# Designing a minibinder against an ArsR family regulator

The target is an ArsR family transcriptional regulator from Paenibacillus sp. 1011MAR3C5: MVEYIDDNEQLDRIFHALSDGTRREMLKLMAERERTVSELAEPFAMSLAAASKHVKVLEHAGLLHRTVQGRTHHCRLESDTMAQAMKWLKFYERIWTASFDALERELMGGLSEDE

The starting binder has 94 residues: SEEEERDARALALLLIVMAEGIIGLAEIRQMVREGASRDELLEALREVVENFIREFARAEAYVASEELRRFFERIYDISIRRFDRDRELIARRR

The site is mostly helical. The target's Leu18, Leu89, Tyr92, Trp96, Phe100, Leu103 and Leu107 form a long hydrophobic surface, with Arg24 and Lys28 on one flank and Glu93, Asp101, Glu104 and Glu106 along its edges. The binder meets it mainly with helices 1 and 3.

All structures and outcomes here are computed, not measured. Each mutant is compared with the template, the best design so far. Mutated residues always belong to the binder, and the partners they touch to the target.

## 1. I22Y + I23N + R92Y

In helix 1, Ile22 packs against the target's Tyr92, Ile95 and Trp96, and Ile23 grazes Arg24. The binder's Arg92, in helix 3, pairs with Glu115. The predicted effect is negative. The salt bridge disappears, and Tyr22 trades its hydrophobic partners for Ser99, suggesting that the ring fits poorly.

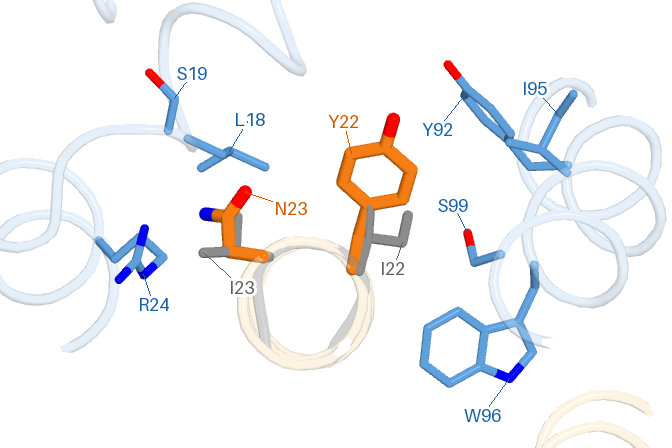
I22Y and I23N near the target's Arg24, Tyr92, Trp96 and Ser99, with old side chains gray, new ones orange and target residues blue. Dashes in these pictures mark polar contacts in a single prediction; the text counts only contacts that most of the models share.

## 2. R33H + R94S

Arg33, in helix 1, forms a salt bridge with Glu106, while the terminal Arg94 brushes Ser112. The mutant ranks about the same. His33 hardly reaches Glu106 and Ser94 has no steady partner, so the bridge looks dispensable.

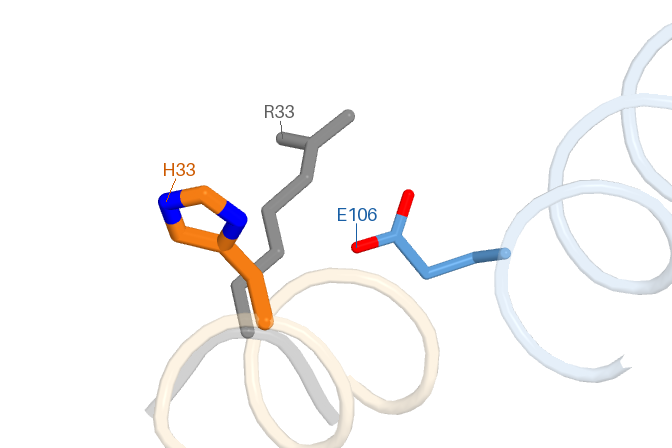
R33H beside the target's Glu106.

## 3. I16A + R33I

Ile16, in helix 1, rests on Arg24, Leu27 and Lys28, and Arg33 pairs with Glu106. Predicted affinity is essentially unchanged. Ala16 loses those contacts, while Ile33 still touches Glu106. The binder's Arg29 takes over the salt bridge, perhaps compensating.

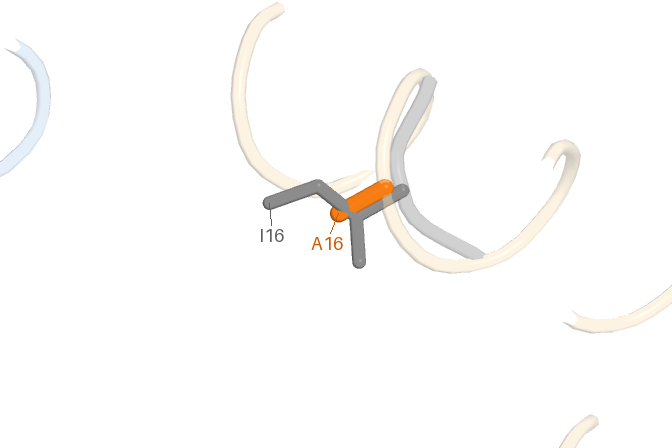
I16A, with the old binder laid onto the new pose and no target residue close enough to draw.

## 4. R9F + R93K

Arg9, early in helix 1, lies on Leu77. Arg93, in the tail, touches Leu107 and Gly110 and hydrogen-bonds to the Leu107 backbone. This pair is predicted to weaken binding. Phe9 keeps Leu77, but Lys93 has no steady contact, so charge alone apparently cannot replace arginine's guanidinium group.

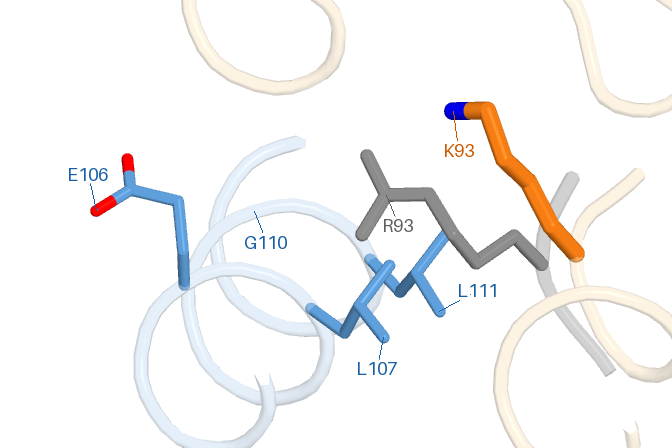
R93K near the target's Leu107 and Gly110.

## 5. R29V + R92A

Arg29, in helix 1, packs against Ala102, Leu103 and Glu106, and the binder's Arg92 pairs with Glu115. The mutant scores level with the template. Val29 keeps the same partners, suggesting that nonpolar contact suffices there. Ala92 gives up the salt bridge at no evident cost.

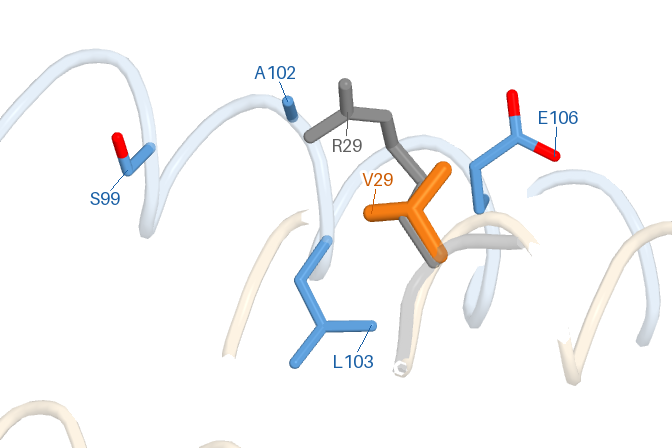
R29V beside the target's Ala102, Leu103 and Glu106.

## 6. I22Y + I75N + F83G

Ile22 sits against Tyr92, Ile95 and Trp96. In helix 3, Ile75 touches Glu93, and Phe83 covers Trp96 and Phe100. The mutant ranks far worse, and no reliable pose emerges. Losing hydrophobic bulk and putting glycine in a helix could both contribute.

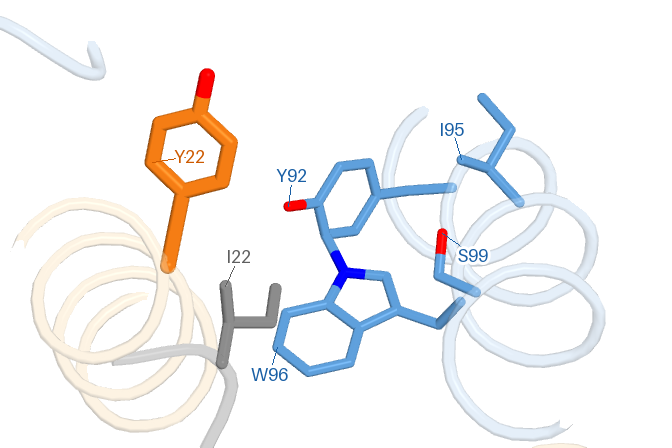
I22Y with the target's Tyr92, Ile95, Trp96 and Ser99.

## 7. L11T + V32T

Toward opposite ends of helix 1, Leu11 contacts Ala85 and Leu89, and Val32 contacts Glu106. The pair is expected to enhance affinity and becomes the template. Both threonines keep those partners, and Thr32 adds Leu107. That contact also appeared with valine in neutral mutants, so the gain has no clear structural explanation.

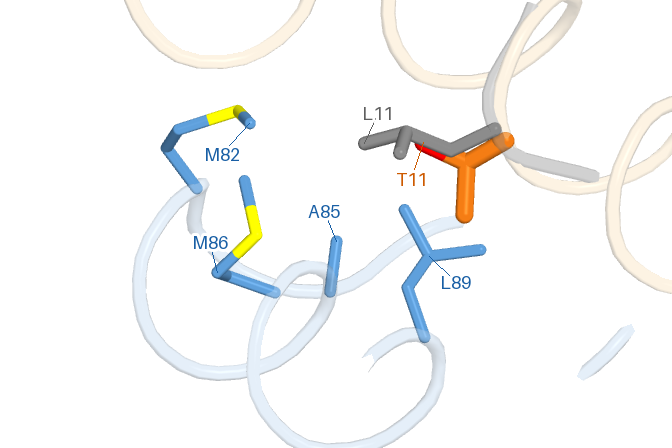
L11T near the target's Ala85 and Leu89.

## 8. R82I + D86T + R93Y

In helix 3, Arg82 lies on Phe100 and forms salt bridges with Asp101 and Glu104, while Asp86 sits near the like-charged Glu104. Arg93 bonds to the Leu107 backbone. The mutant scores below the template. Ile82 and Tyr93 make nonpolar contacts, and Thr86 removes the repulsion, but these apparently cannot repay the arginines' lost polar interactions.

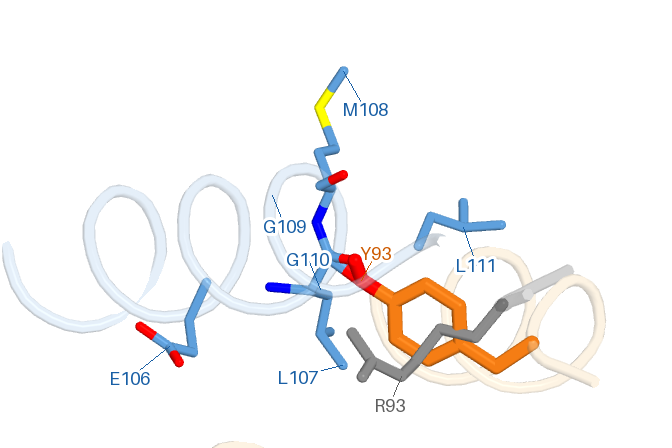
R93Y near the target's Leu107 and Gly110.

## 9. E20D + R29N

Glu20, in helix 1, pairs with Arg24 and Lys28 but lies near Glu25. Arg29 rests on Ala102, Leu103 and Glu106. The changes are expected to reduce affinity. Asp20 keeps the salt bridges and Asn29 bonds to the Ala102 backbone, so contacts do not explain the loss. Both residues favor helices less than those they replace, which may matter.

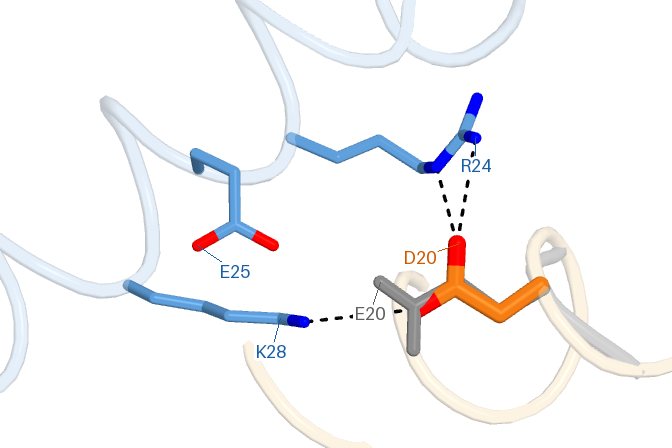
E20D among the target's Arg24, Glu25 and Lys28.

## 10. D7R + E20Y + I23L

Along helix 1, Asp7 touches Met82, Glu20 pairs with Arg24 and Lys28, and Ile23 skims Ser19 and Arg24. The predicted effect is negative. Arg7 and Leu23 make only faint contact. Tyr20 hydrogen-bonds to Glu25, probably a poor exchange for the salt bridges.

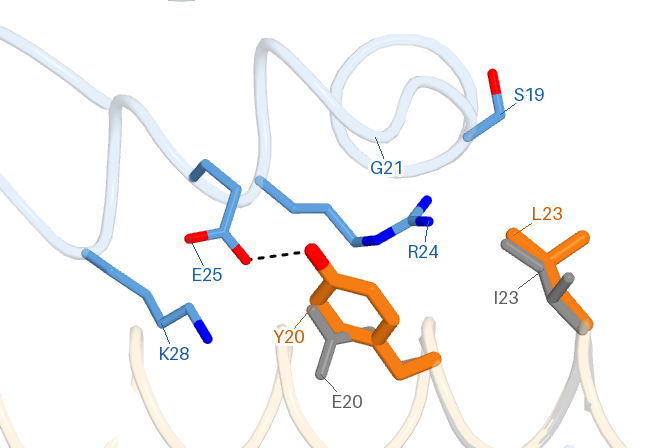
E20Y and I23L near the target's Ser19, Arg24, Glu25 and Lys28.

## 11. S65F + F83S

Ser65, in a loop, grazes Met82, and Phe83 covers Trp96 and Phe100. The mutant scores far below the template and has no dependable pose. As in mutant 6, removing Phe83 is the leading suspect, though neither mutant isolates it.

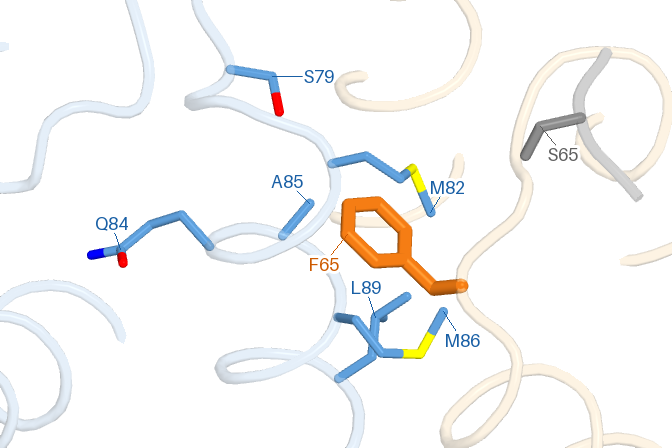
S65F laid onto the earlier design's pose, near the target's Met82, Ala85 and Met86.

## 12. R29I + R58Y

Arg29 contacts Ala102, Leu103 and Glu106. Arg58, in helix 2, pairs with Glu32 and bonds to the Lys28 backbone. The ranking hardly moves. Ile29 keeps its partners, as valine did, and Tyr58 hydrogen-bonds to Glu32, possibly standing in for the salt bridge.

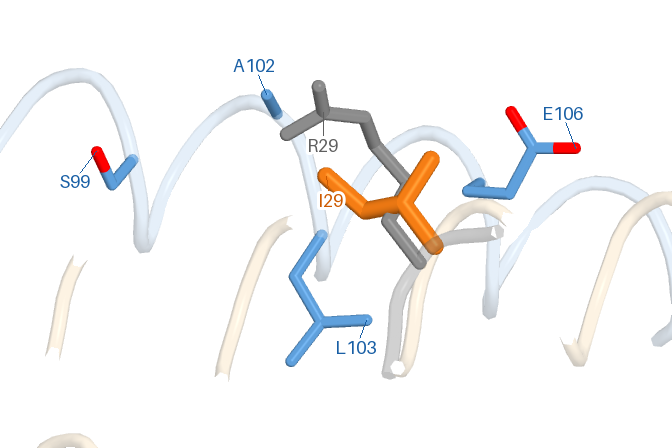
R29I beside the target's Ala102, Leu103 and Glu106.

## 13. I16D + L41F + I90W

Ile16 lies against Arg24, Leu27 and Lys28. Leu41 in helix 2 brushes Leu107, and Ile90 in helix 3 packs against it. The trio is predicted to weaken binding sharply. Asp16 pairs with Lys28 but leaves Arg24 and Leu27, while both new rings meet Leu107. Since alanine was tolerated at 16, a partly buried charge or crowding by the rings seems likelier than lost packing.

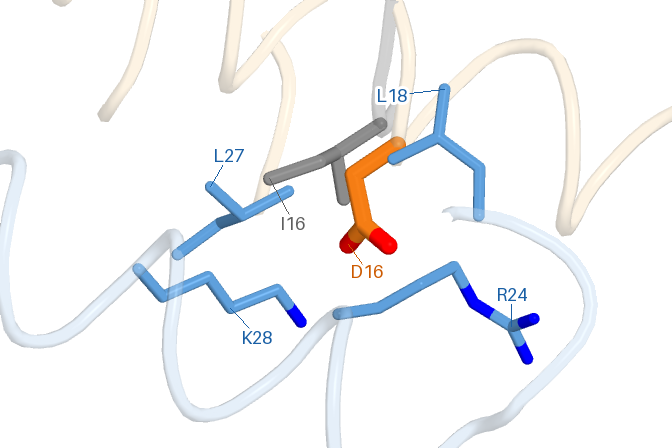
I16D near the target's Arg24, Leu27 and Lys28.

## 14. A19L + L68F + D86L

Ala19, in helix 1, touches the target's Leu18. In helix 3, Leu68 touches Met82 and Asp86 sits by Glu104. The mutant ranks worse. Leu19 keeps its partner, Phe68 adds Ala85, Met86 and Leu89, and Leu86 adds Phe100 and Leu103. However, the binder's Arg85 loses its bridge to Glu104, and the added bulk may strain the fit.

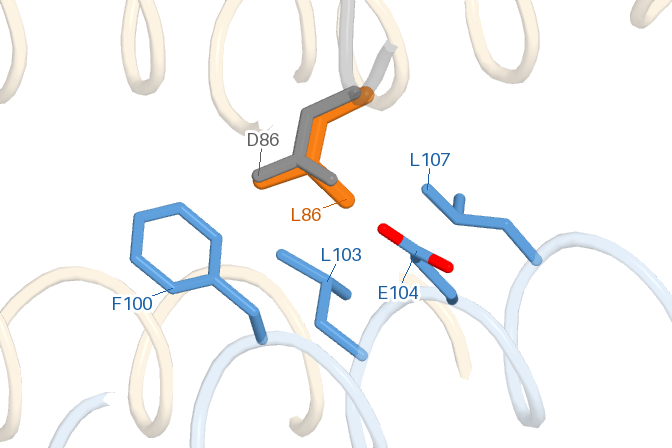
D86L near the target's Phe100, Leu103 and Glu104.

## 15. I16V + M18L + I22M

In mid helix 1, Ile16 contacts Arg24, Leu27 and Lys28, Met18 contacts Tyr92 and Trp96, and Ile22 contacts Ile95 and Trp96. The set is predicted to strengthen binding and is carried forward. Val16 lets go of Lys28, the binder's new Leu18 keeps its partners, and Met22 also reaches Tyr92. The binder's Leu25 and Ile75 now meet Trp96, suggesting a snugger fit around that ring.

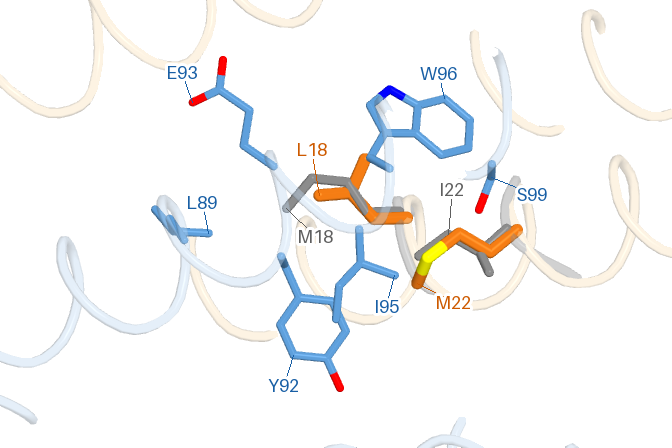
I22M and M18L around the target's Tyr92, Ile95 and Trp96.

## 16. A19L + M22K + R58E

Ala19 touches the target's Leu18, Met22 spans Tyr92, Ile95 and Trp96, and Arg58 engages Lys28 and Glu32. The combination is expected to reduce affinity. Leu19 adds Phe15, but Lys22 retains only Ile95 and Glu58 loses steady contact. A charge probably suits the hydrophobic patch poorly, and Glu32 may repel the new glutamate.

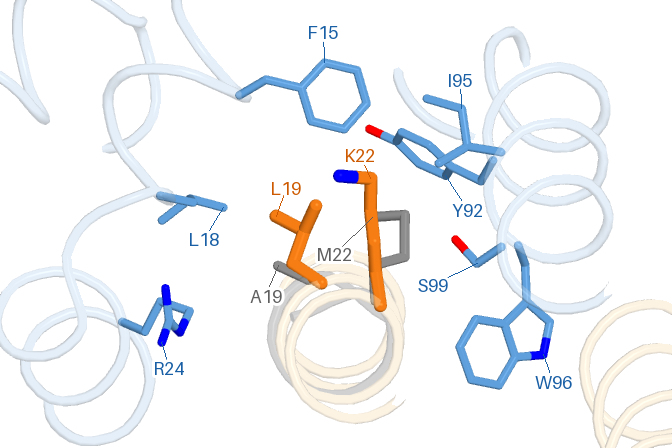
M22K and A19L near the target's Phe15, Leu18, Ile95 and Trp96.

## 17. L15M + E67L + R85M

Leu15, in helix 1, packs against Leu89 and Tyr92. In helix 3, Glu67 touches Met86 and Arg85 pairs with Glu104. The mutant scores below the template. Met15 gains the target's Leu18, Met82 and Trp88 but leaves Tyr92, and Leu67 keeps Met86. Met85 has no steady partner, so the lost salt bridge may contribute.

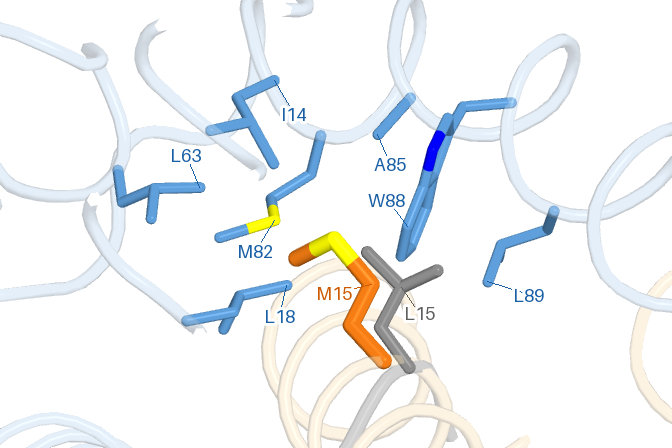
L15M among the target's Leu18, Met82, Trp88 and Leu89.

## 18. I23E + R33K + E55D

Ile23 only grazes Arg24, Arg33 rests on Glu106, and Glu55 in helix 2 pairs with Lys28. The predicted effect is positive, making this the new template. Lys33 stays on Glu106 and Asp55 gives up its bridge. Glu23 forms a salt bridge with Arg24, a plausible source of the gain that neither asparagine nor leucine could offer.

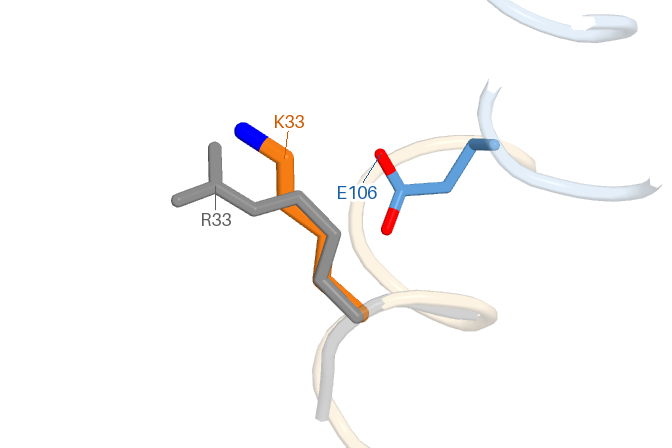
R33K beside the target's Glu106.

## 19. F71Y + R82Q

In helix 3, Phe71 packs against Met86, Leu89 and Glu93, while Arg82 lies on Phe100 and pairs with Asp101 and Glu104. The mutant ranks far worse. Tyr71 hydrogen-bonds to Glu93 and the Leu89 backbone, but Gln82 keeps only Phe100. The missing salt bridges, also lost in mutant 8, are a likely cause, though burying the hydroxyl could cost something too.

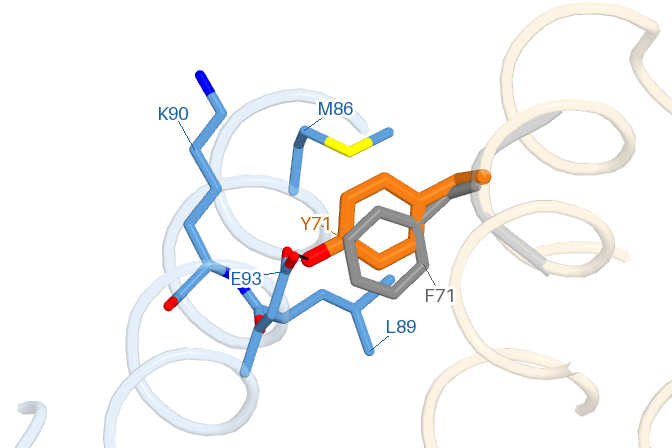
F71Y near the target's Met86, Leu89 and Glu93.

## The final design

Mutant 18 is the best overall and ranks far better than the start, with a confidently predicted interface. It carries L11T + I16V + M18L + I22M + I23E + V32T + R33K + E55D: SEEEERDARATALLLVVLAEGMEGLAEIRQMTKEGASRDELLEALREVVENFIRDFARAEAYVASEELRRFFERIYDISIRRFDRDRELIARRR

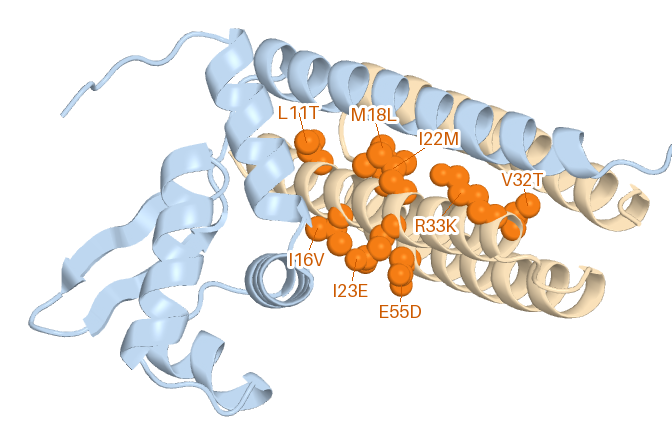
The final complex, with the target pale blue, the binder pale orange and side chains that differ from the start as orange spheres.

## What this target wants

Because mutations came in groups, single-position preferences are inferences. The predictions favor a hydrophobic center, with the binder's Leu15, Leu18, Met22, Leu25 and Phe83 covering the target's Leu89, Tyr92, Trp96 and Phe100, and its Phe71 and Ile90 meeting Met86 and Leu107.

Around that center they favor matched charges: the binder's Glu20 and Glu23 facing the target's Arg24 and Lys28 patch, and its Arg82 and Arg85 facing the Asp101 and Glu104 patch. Arginine also suits binder position 93, where it bonds to the target's backbone. Binder position 16 accepts modest nonpolar side chains, 29 accepts arginine, valine or isoleucine, and 33 is permissive.

The predictions argue against shrinking the binder's Phe83, replacing its Arg82 or Arg93, or placing tyrosine or lysine at 22, aspartate at 16 or leucine at 19. Extra contacts gained through bulk do not reliably improve predicted binding.